The target is small ribosomal subunit protein uS17, an RNA-binding component of the ribosome.

Target sequence: MSELNSTNPVATSPTPTAAAAGPAPVRRGQRKERIGVVVSNKMHKTIVVRVERRFPHPRYGKIITAYKKFYAHDETNQAQVGDRVRIMECRPLSKTKRWRLVEILERAAATPAASA

The binder is a helical miniprotein of 92 residues.

Starting design: LMELIRLEDRMYDEIERFRYRAYRLRDGRRIDRAFDVIIRAYRLQKRLNDAVISIMNRGPDSEEARREIRRTYREVSREYRRLRRRMRAILQ

Computed backbone of the complex, before any changes:
């Protein structure tokens, strides 16, 4: 009957980072950080990171989930699809890239595709 | 393509700021209106984000891609302007 609003959200929900309403809006001039899952690394030195935002409706209590994909620079092409990563706002590296990979927080589980 | 990505960034920041302020509202009607706007804004943001990803994957230089970029920019900008006006009205 009901649609699954999020695919496999449980794997991302237990993370203690900014899982609540998130931090207050960042003042101008401060570097912003995002945490998400790599969904593509097909481009040279560029990854696509999907960031999830979850927040409750204050009257109904229902969790509203929103996603946005960010383009981040990965100088050494080290991130793989499925990795949970931290990206940080940086000086524009190009007209389209304002984010860079800072840290791989969790590797995807041993990839069955590589084993298969 | 740059104009879509810049619009996307502005929308992200503005929606986040509005959501933060909306949690501080105390009037039930204003809260309901605020979160209706937030949901609509996130839906619009997703449409823009999906379009940007699609265009990047297919190549942004074709004539078809350039027409899609201009159309998407006009449509999203128009819809977002309406949402932004509602945001301002709610916060007054």
């Amino acid at each position: 009957m009901s649609e699954l609003n999020s695919t496999n959200p449980v794997a991302t929900s237990p993370t203690p980072t900014a899982a609540a309403a998130g931090p207050a809006p960042v003042r101008r001039g401060q570097r912003k950080e995002r945490i998400g899952v790599v969904v593509s690394n097909k481009m040279h030195k560029t990854i696509v990171v999907r960031v999830e935002r979850r927040f409750p409706h204050p009257r109904y209590g229902k969790i509203i989930t929103a996603y946005k994909k960010f383009y981040a620079h990965d100088e050494t092409n080290q991130a793989q699809v499925g990795d949970r990563v931290r990206i940080m706002e940086c000086r524009p590296l190009s007209k389209t890239k304002r984010w860079r990979l800072v840290e791989i927080l969790e590797r995807a589980a041993a990839t069955p595709a590589a084993s298969a | 393509l740059m104009e879509l990505i810049r619009l996307e960034d502005r929308m992200y920041d503005e929606i986040e700021r509005f959501r933060y302020r909306a949690y501080r509202l105390r009037d039930g009607r204003r809260i309901d209106r605020a979160f209706d706007v937030i949901i609509r804004a996130y839906r619009l943001q997703k449409r823009l984000n999906d379009a940007v990803i699609s265009i990047m994957n297919r190549g942004p230089d074709s004539e078809e891609a350039r027409r899609e970029i201009r159309r998407t920019y006009r449509e999203v900008s128009r819809e977002y302007r309406r949402l932004r006006r509602r945001m301002r009205a709610i916060l007054q």

The site is a set of strands and loops rich in basic and aromatic residues. The binder's first helix lies near target R53 and F55, while its second runs from the P58–R59 loop to K69 and Y71. All structures and binding outcomes here come from computation, not measurement. Edits always name binder residues, and each mutant is made from the running best, initially the starting design.

## Mutant 1: D32Y, N49H

Binder D32 forms a salt bridge with target R59, and N49 rests against target K69. Toward the target, the mutant is predicted to be the weaker binder, and it is dropped. H49 still meets K69, but Y32 only grazes target Y60, and binder I31 loses R59. Giving up the charge pair probably loosens the hold on this loop.

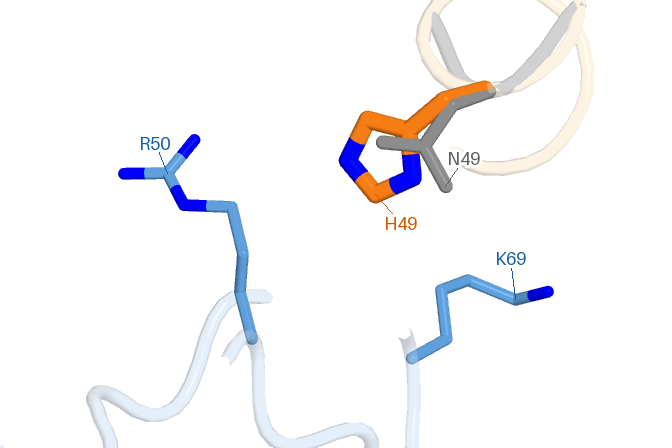
N49H beside target R50 and K69, with the old side chain gray, the new one orange and target residues blue. Only one of the repeated predictions is pictured each time, with dashes for its possible hydrogen bonds; only those that persist from model to model count as bonds in the text.

## Mutant 2: E8K, E16W

Binder E8 brushes target K68 and K69, while E16 pairs with target R53. Predicted association is strongly disfavored relative to the running best, and no reliable pose emerges. Removing two acids and adding a lysine plausibly clashes with this basic surface.

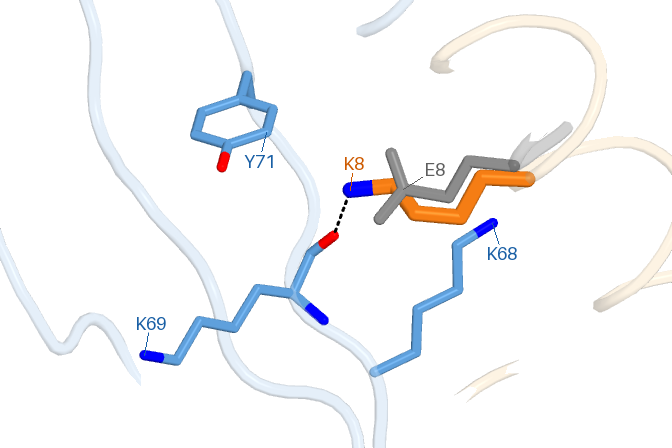
E8K with target K68, K69 and Y71.

## Mutant 3: M2Q, E16D, R19E

Binder M2 touches target K95, E16 bridges to target R53, and R19 lies against target F55. This mutant is expected to bind far more weakly than the running best. Its placement is uncertain. Glutamate may be a poor substitute for arginine, which can lie flat on an aromatic ring, but no edit is isolated.

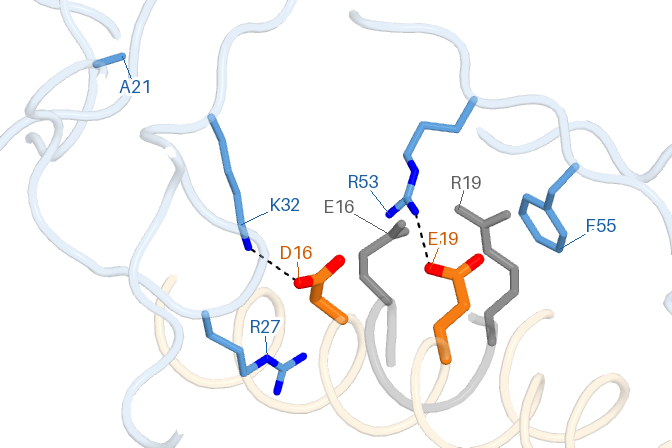
E16D and R19E, with target residues including R53 and F55.

## Mutant 4: Y20L, V52F

Binder Y20 has no lasting target contact, and V52 skims target Y71. The mutant is computed to be neither stronger nor weaker, so the running best stays. F52 reaches target K69 and Y71, and binder E8 gains a hydrogen bond to the K69 backbone, yet these additions bring no evident benefit.

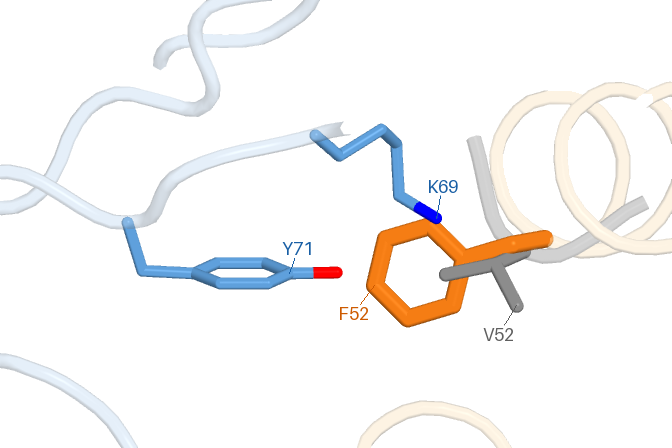
V52F with target K69 and Y71.

## Mutant 5: Y23F, G28E, M56Q

Binder Y23 hydrogen-bonds to the backbone of target P56 and leans on P58. G28 grazes target R59, and M56 contacts target M43 and Y71. Modelled association is heavily disfavored, with no dependable pose. Phenylalanine lacks tyrosine's hydrogen-bonding hydroxyl, one possible cause among the three changes.

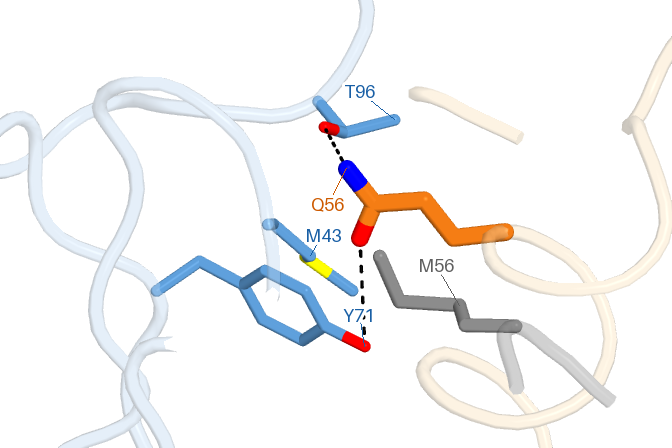
M56Q with target M43, Y71 and T96.

## Mutant 6: R19Q, R29N, I38K

Binder R19 and I38 both lie against target F55, while R29 has no regular partner. Binding is expected to be much weaker than for the running best, and the complex has no settled arrangement. A likely reason is that F55 loses two packing partners while another positive charge approaches a basic target.

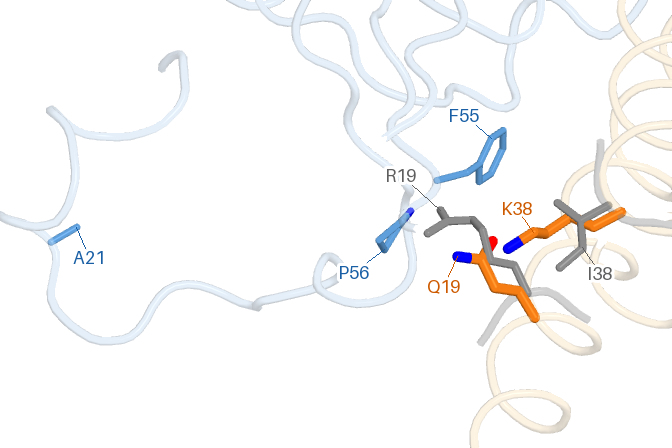
R19Q and I38K with target A21, F55 and P56.

## Mutant 7: Y12Q, F35L

Binder Y12 contacts target R53, K68 and F70, and F35 nestles among target F55, H57, P58 and I64. The mutant is predicted to be by far the weaker binder. It cannot be placed with confidence. Both edits remove broad rings, which smaller side chains probably cannot replace.

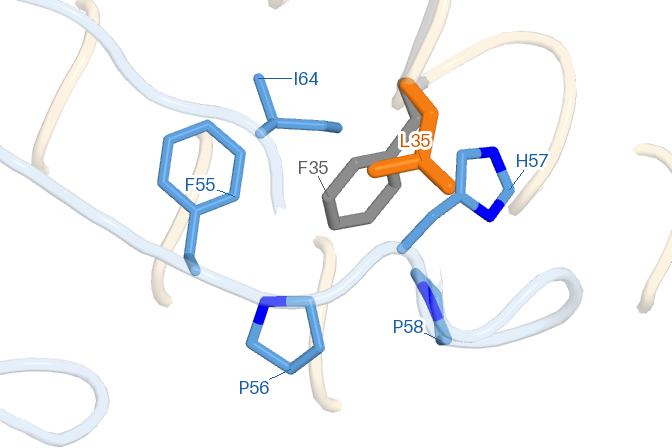
F35L with target F55, P56, H57, P58 and I64.

## Mutant 8: E16D, Q45H, V52A

Binder E16 pairs with target R53, Q45 lightly touches target R53 and K68, and V52 skims target Y71. Predicted association is favored, and this mutant becomes the running best. D16 keeps the salt bridge and H45 settles against K68, while A52 loses contact and binder M56 leaves target M43. The histidine's packing may account for the gain. Because E16D is tolerated here, suspicion in mutant 3 shifts to the other edits.

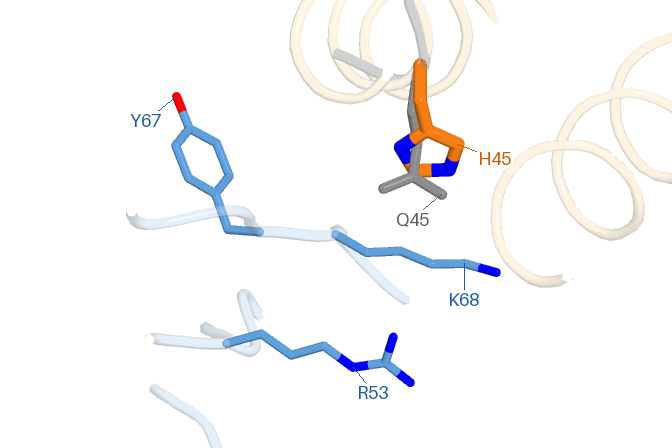
Q45H with target R53, Y67 and K68.

## Mutant 9: Y12V, F35L, I38F

Binder Y12 lies along target R53 and K68, F35 meets target F55, H57 and P58, and I38 also meets F55. The mutant is predicted to show far weaker binding than the running best. No convincing pose appears. A new ring at 38 apparently cannot compensate for those removed at 12 and 35.

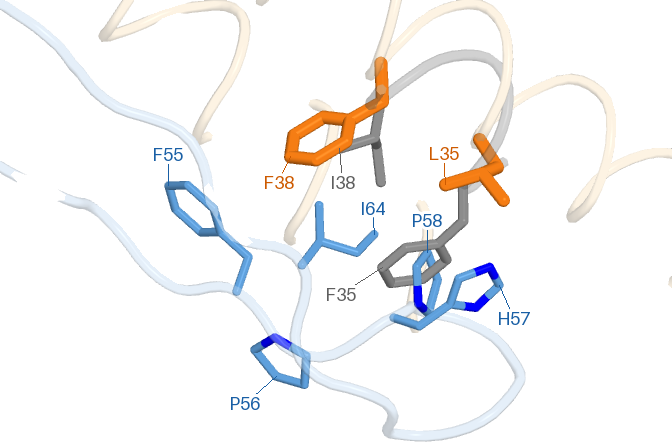
F35L and I38F with target F55, P56, H57, P58 and I64.

## Mutant 10: N49Q, D61E

Binder N49 contacts target K68 and K69 and hydrogen-bonds to the K69 backbone; D61 sits in a loop without target partners. The mutant is computed to be the stronger binder, and both edits are carried forward. Q49 hydrogen-bonds to target R50 and the Y67 backbone while still touching K69. Binder E8 also settles against K69, although M56 leaves target Y71. As E61 contacts nothing on the target, glutamine's longer reach is the likelier explanation.

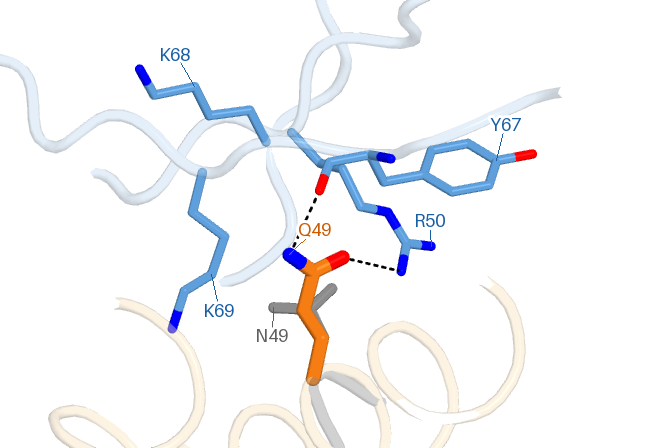
N49Q with target R50, Y67, K68 and K69.

## Mutant 11: I39E, D50L, I53Y

Binder I39 touches target I64, D50 forms a salt bridge with target R50, and I53 lies against target V39 and K69. Modelled association is strongly disfavored relative to the running best. E39 keeps I64 and gains a bridge to target K62, but L50 loses contact, Y53 only brushes target K69 and Y71, and binder E8 loses its bridge to K69. Replacing the two isoleucines may spoil a fit that new contacts elsewhere cannot restore.

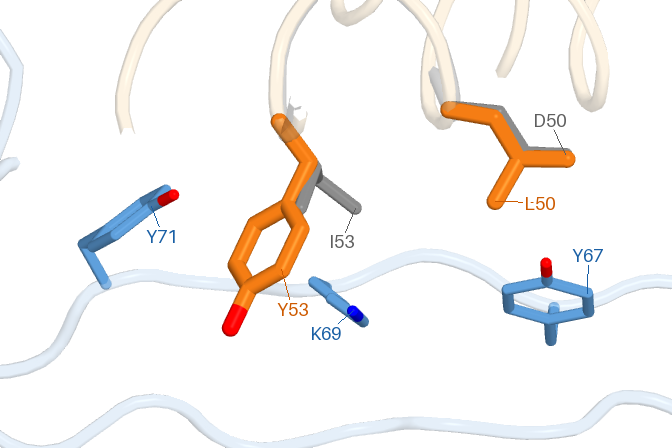
I53Y and D50L with target Y67, K69 and Y71.

## Mutant 12: R66Q, M87A

Binder R66 and M87 belong to the third helix, and neither holds on to the target. Binding is expected to be on par with the running best, which is retained. The replacements make no lasting contact either, suggesting little role in recognition.

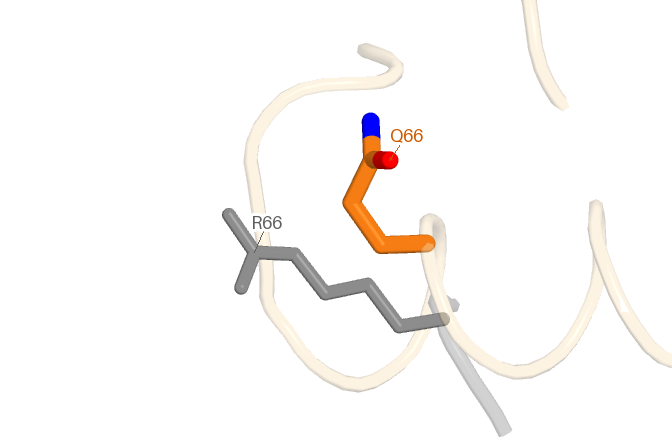
R66Q, with no target residue close enough to draw.

## Mutant 13: Y12F, Q49F, D50N

Binder Y12 touches target K68. Q49 hydrogen-bonds to target R50 and the Y67 backbone and contacts K69, while binder D50 pairs with R50. The mutant is predicted to be the stronger binder and takes over as the running best.

F12 spans target R53, Y67 and K68, and F49 fits against target R50, Y67 and K69. N50 merely grazes Y67. Binder K46, previously close to the like charge of R50, now hydrogen-bonds to target T65 and lies along T65 and A66. Ring packing against tyrosine and long basic side chains seems to outweigh the lost polar bonds, including the salt bridge also lost in mutant 11.

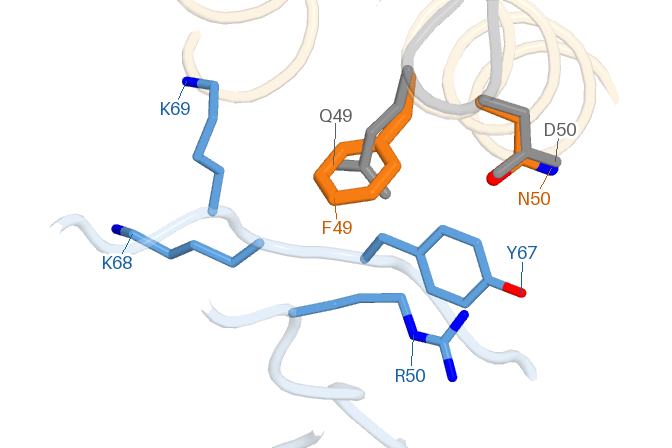
Q49F and D50N with target R50, Y67, K68 and K69.

## Mutant 14: R19I, K46E, F49W

Binder R19 covers target F55 despite the nearby positive charge of R53. K46 hydrogen-bonds to target T65 and runs along T65 to Y67, and F49 meets target R50, Y67 and K69. Computed association is sharply disfavored, and no trustworthy pose remains. Tryptophan may be too bulky, or the loss of either long basic side chain may matter more.

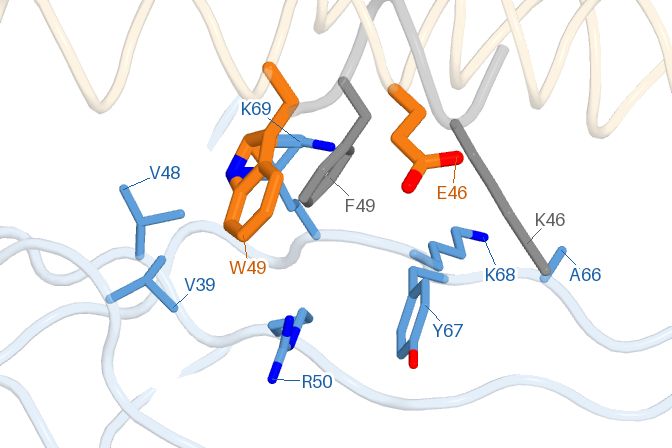
F49W and K46E, with target residues including R50, A66, Y67 and K69.

## Mutant 15: A41L, M87I, R88L

Binder A41, in the second helix, and M87 and R88, in the third, lack persistent target contacts. The mutant is expected to bind on par with the running best, and it is not kept. The new hydrophobic side chains find no target partners, which probably explains the tie.

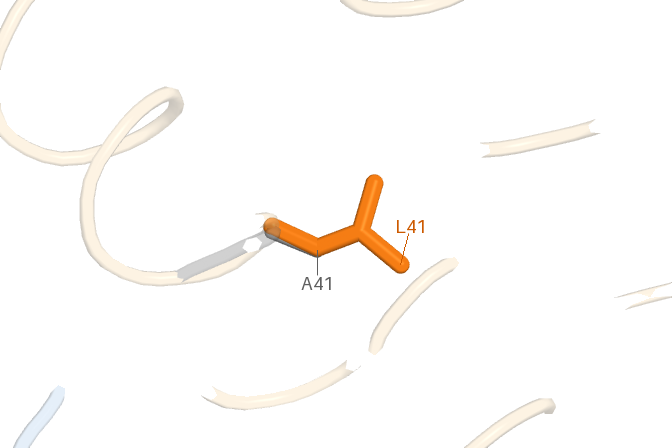
A41L, with no target residue near enough to show.

## Mutant 16: E8D, K46Q

Binder E8 forms a salt bridge with target K69, and K46 follows target T65, A66 and Y67, hydrogen-bonding to T65. The mutant is modelled as the weaker binder. D8 preserves the bridge, but Q46 retains only Y67, and binder F49 loses its contact with that ring. This points to lysine's fit along the strand as the more important loss.

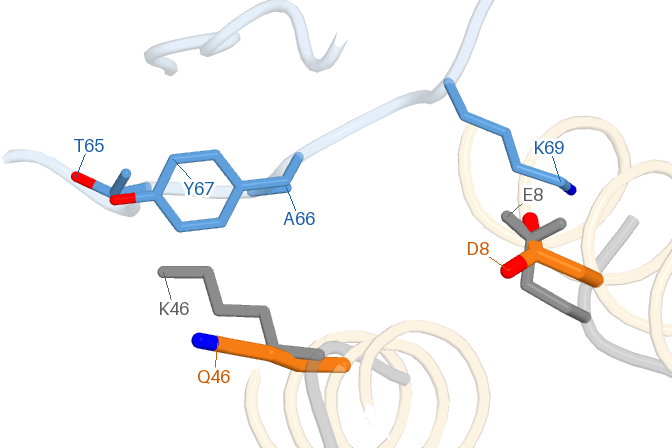
K46Q and E8D with target T65, A66, Y67 and K69.

## Mutant 17: E8D, D32I, F35Y

Binder E8 pairs with target K69. D32 bridges to target R59 and hydrogen-bonds to Y60, while F35 sits among target H57, P58 and I64. Predicted association is greatly disfavored relative to the running best. D8 and Y35 keep their predecessors' contacts, whereas I32 only skims Y60. As in mutant 1, losing the aspartate is the likeliest cause, although the added hydroxyl at 35 could contribute.

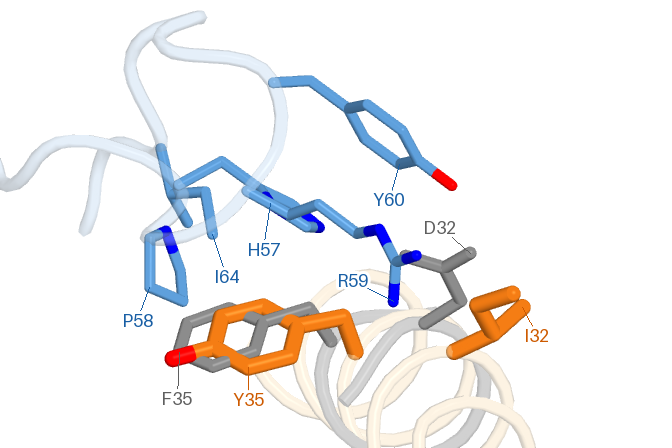
F35Y and D32I with target H57, P58, R59, Y60 and I64.

The best design overall is mutant 13, which differs from the start by Y12F, E16D, Q45H, N49F, D50N, V52A and D61E. Its predicted binding is far better than the starting design's, and its interface is modelled with confidence.

Final design: LMELIRLEDRMFDEIDRFRYRAYRLRDGRRIDRAFDVIIRAYRLHKRLFNAAISIMNRGPESEEARREIRRTYREVSREYRRLRRRMRAILQ

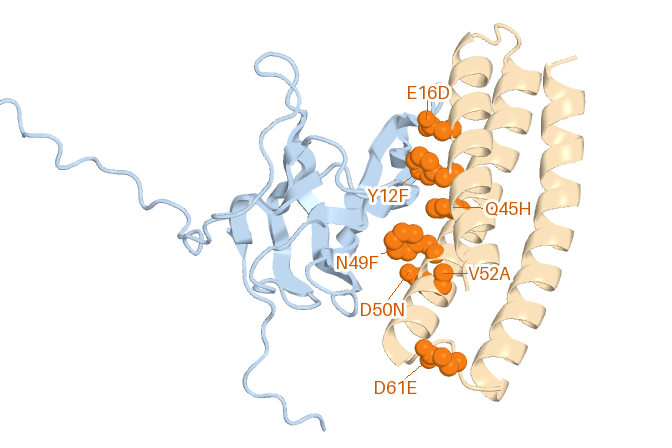
The whole final complex, with the target pale blue, the binder pale orange and side chains that differ from the start as orange spheres.

The predictions favor a binder that combines well-placed acids with aromatic packing. Acids at binder positions 8 and 9 meet target K69, one at 16 meets target R53, and aspartate at 32 holds target R59 and Y60. Phenylalanines at 12 and 49 lie against target Y67 and neighboring basic side chains, while a third at 35 fits among target H57, P58 and I64.

The favored design also keeps binder R19 and Y42 against target F55, Y23 at the target P56 backbone, and K46 along target T65 to Y67. Binder I39 and I53 cover target I64 and V39, respectively, and binder N57 hydrogen-bonds to target V39 and S40.

Since edits always come in groups, individual assignments remain inferences. The predictions argue against removing the rings at 12 and 35, neutralizing 32, putting a positive charge at 8, or replacing R19 or K46 merely because the target is basic. Edits confined to positions without target contacts bring no predicted gain.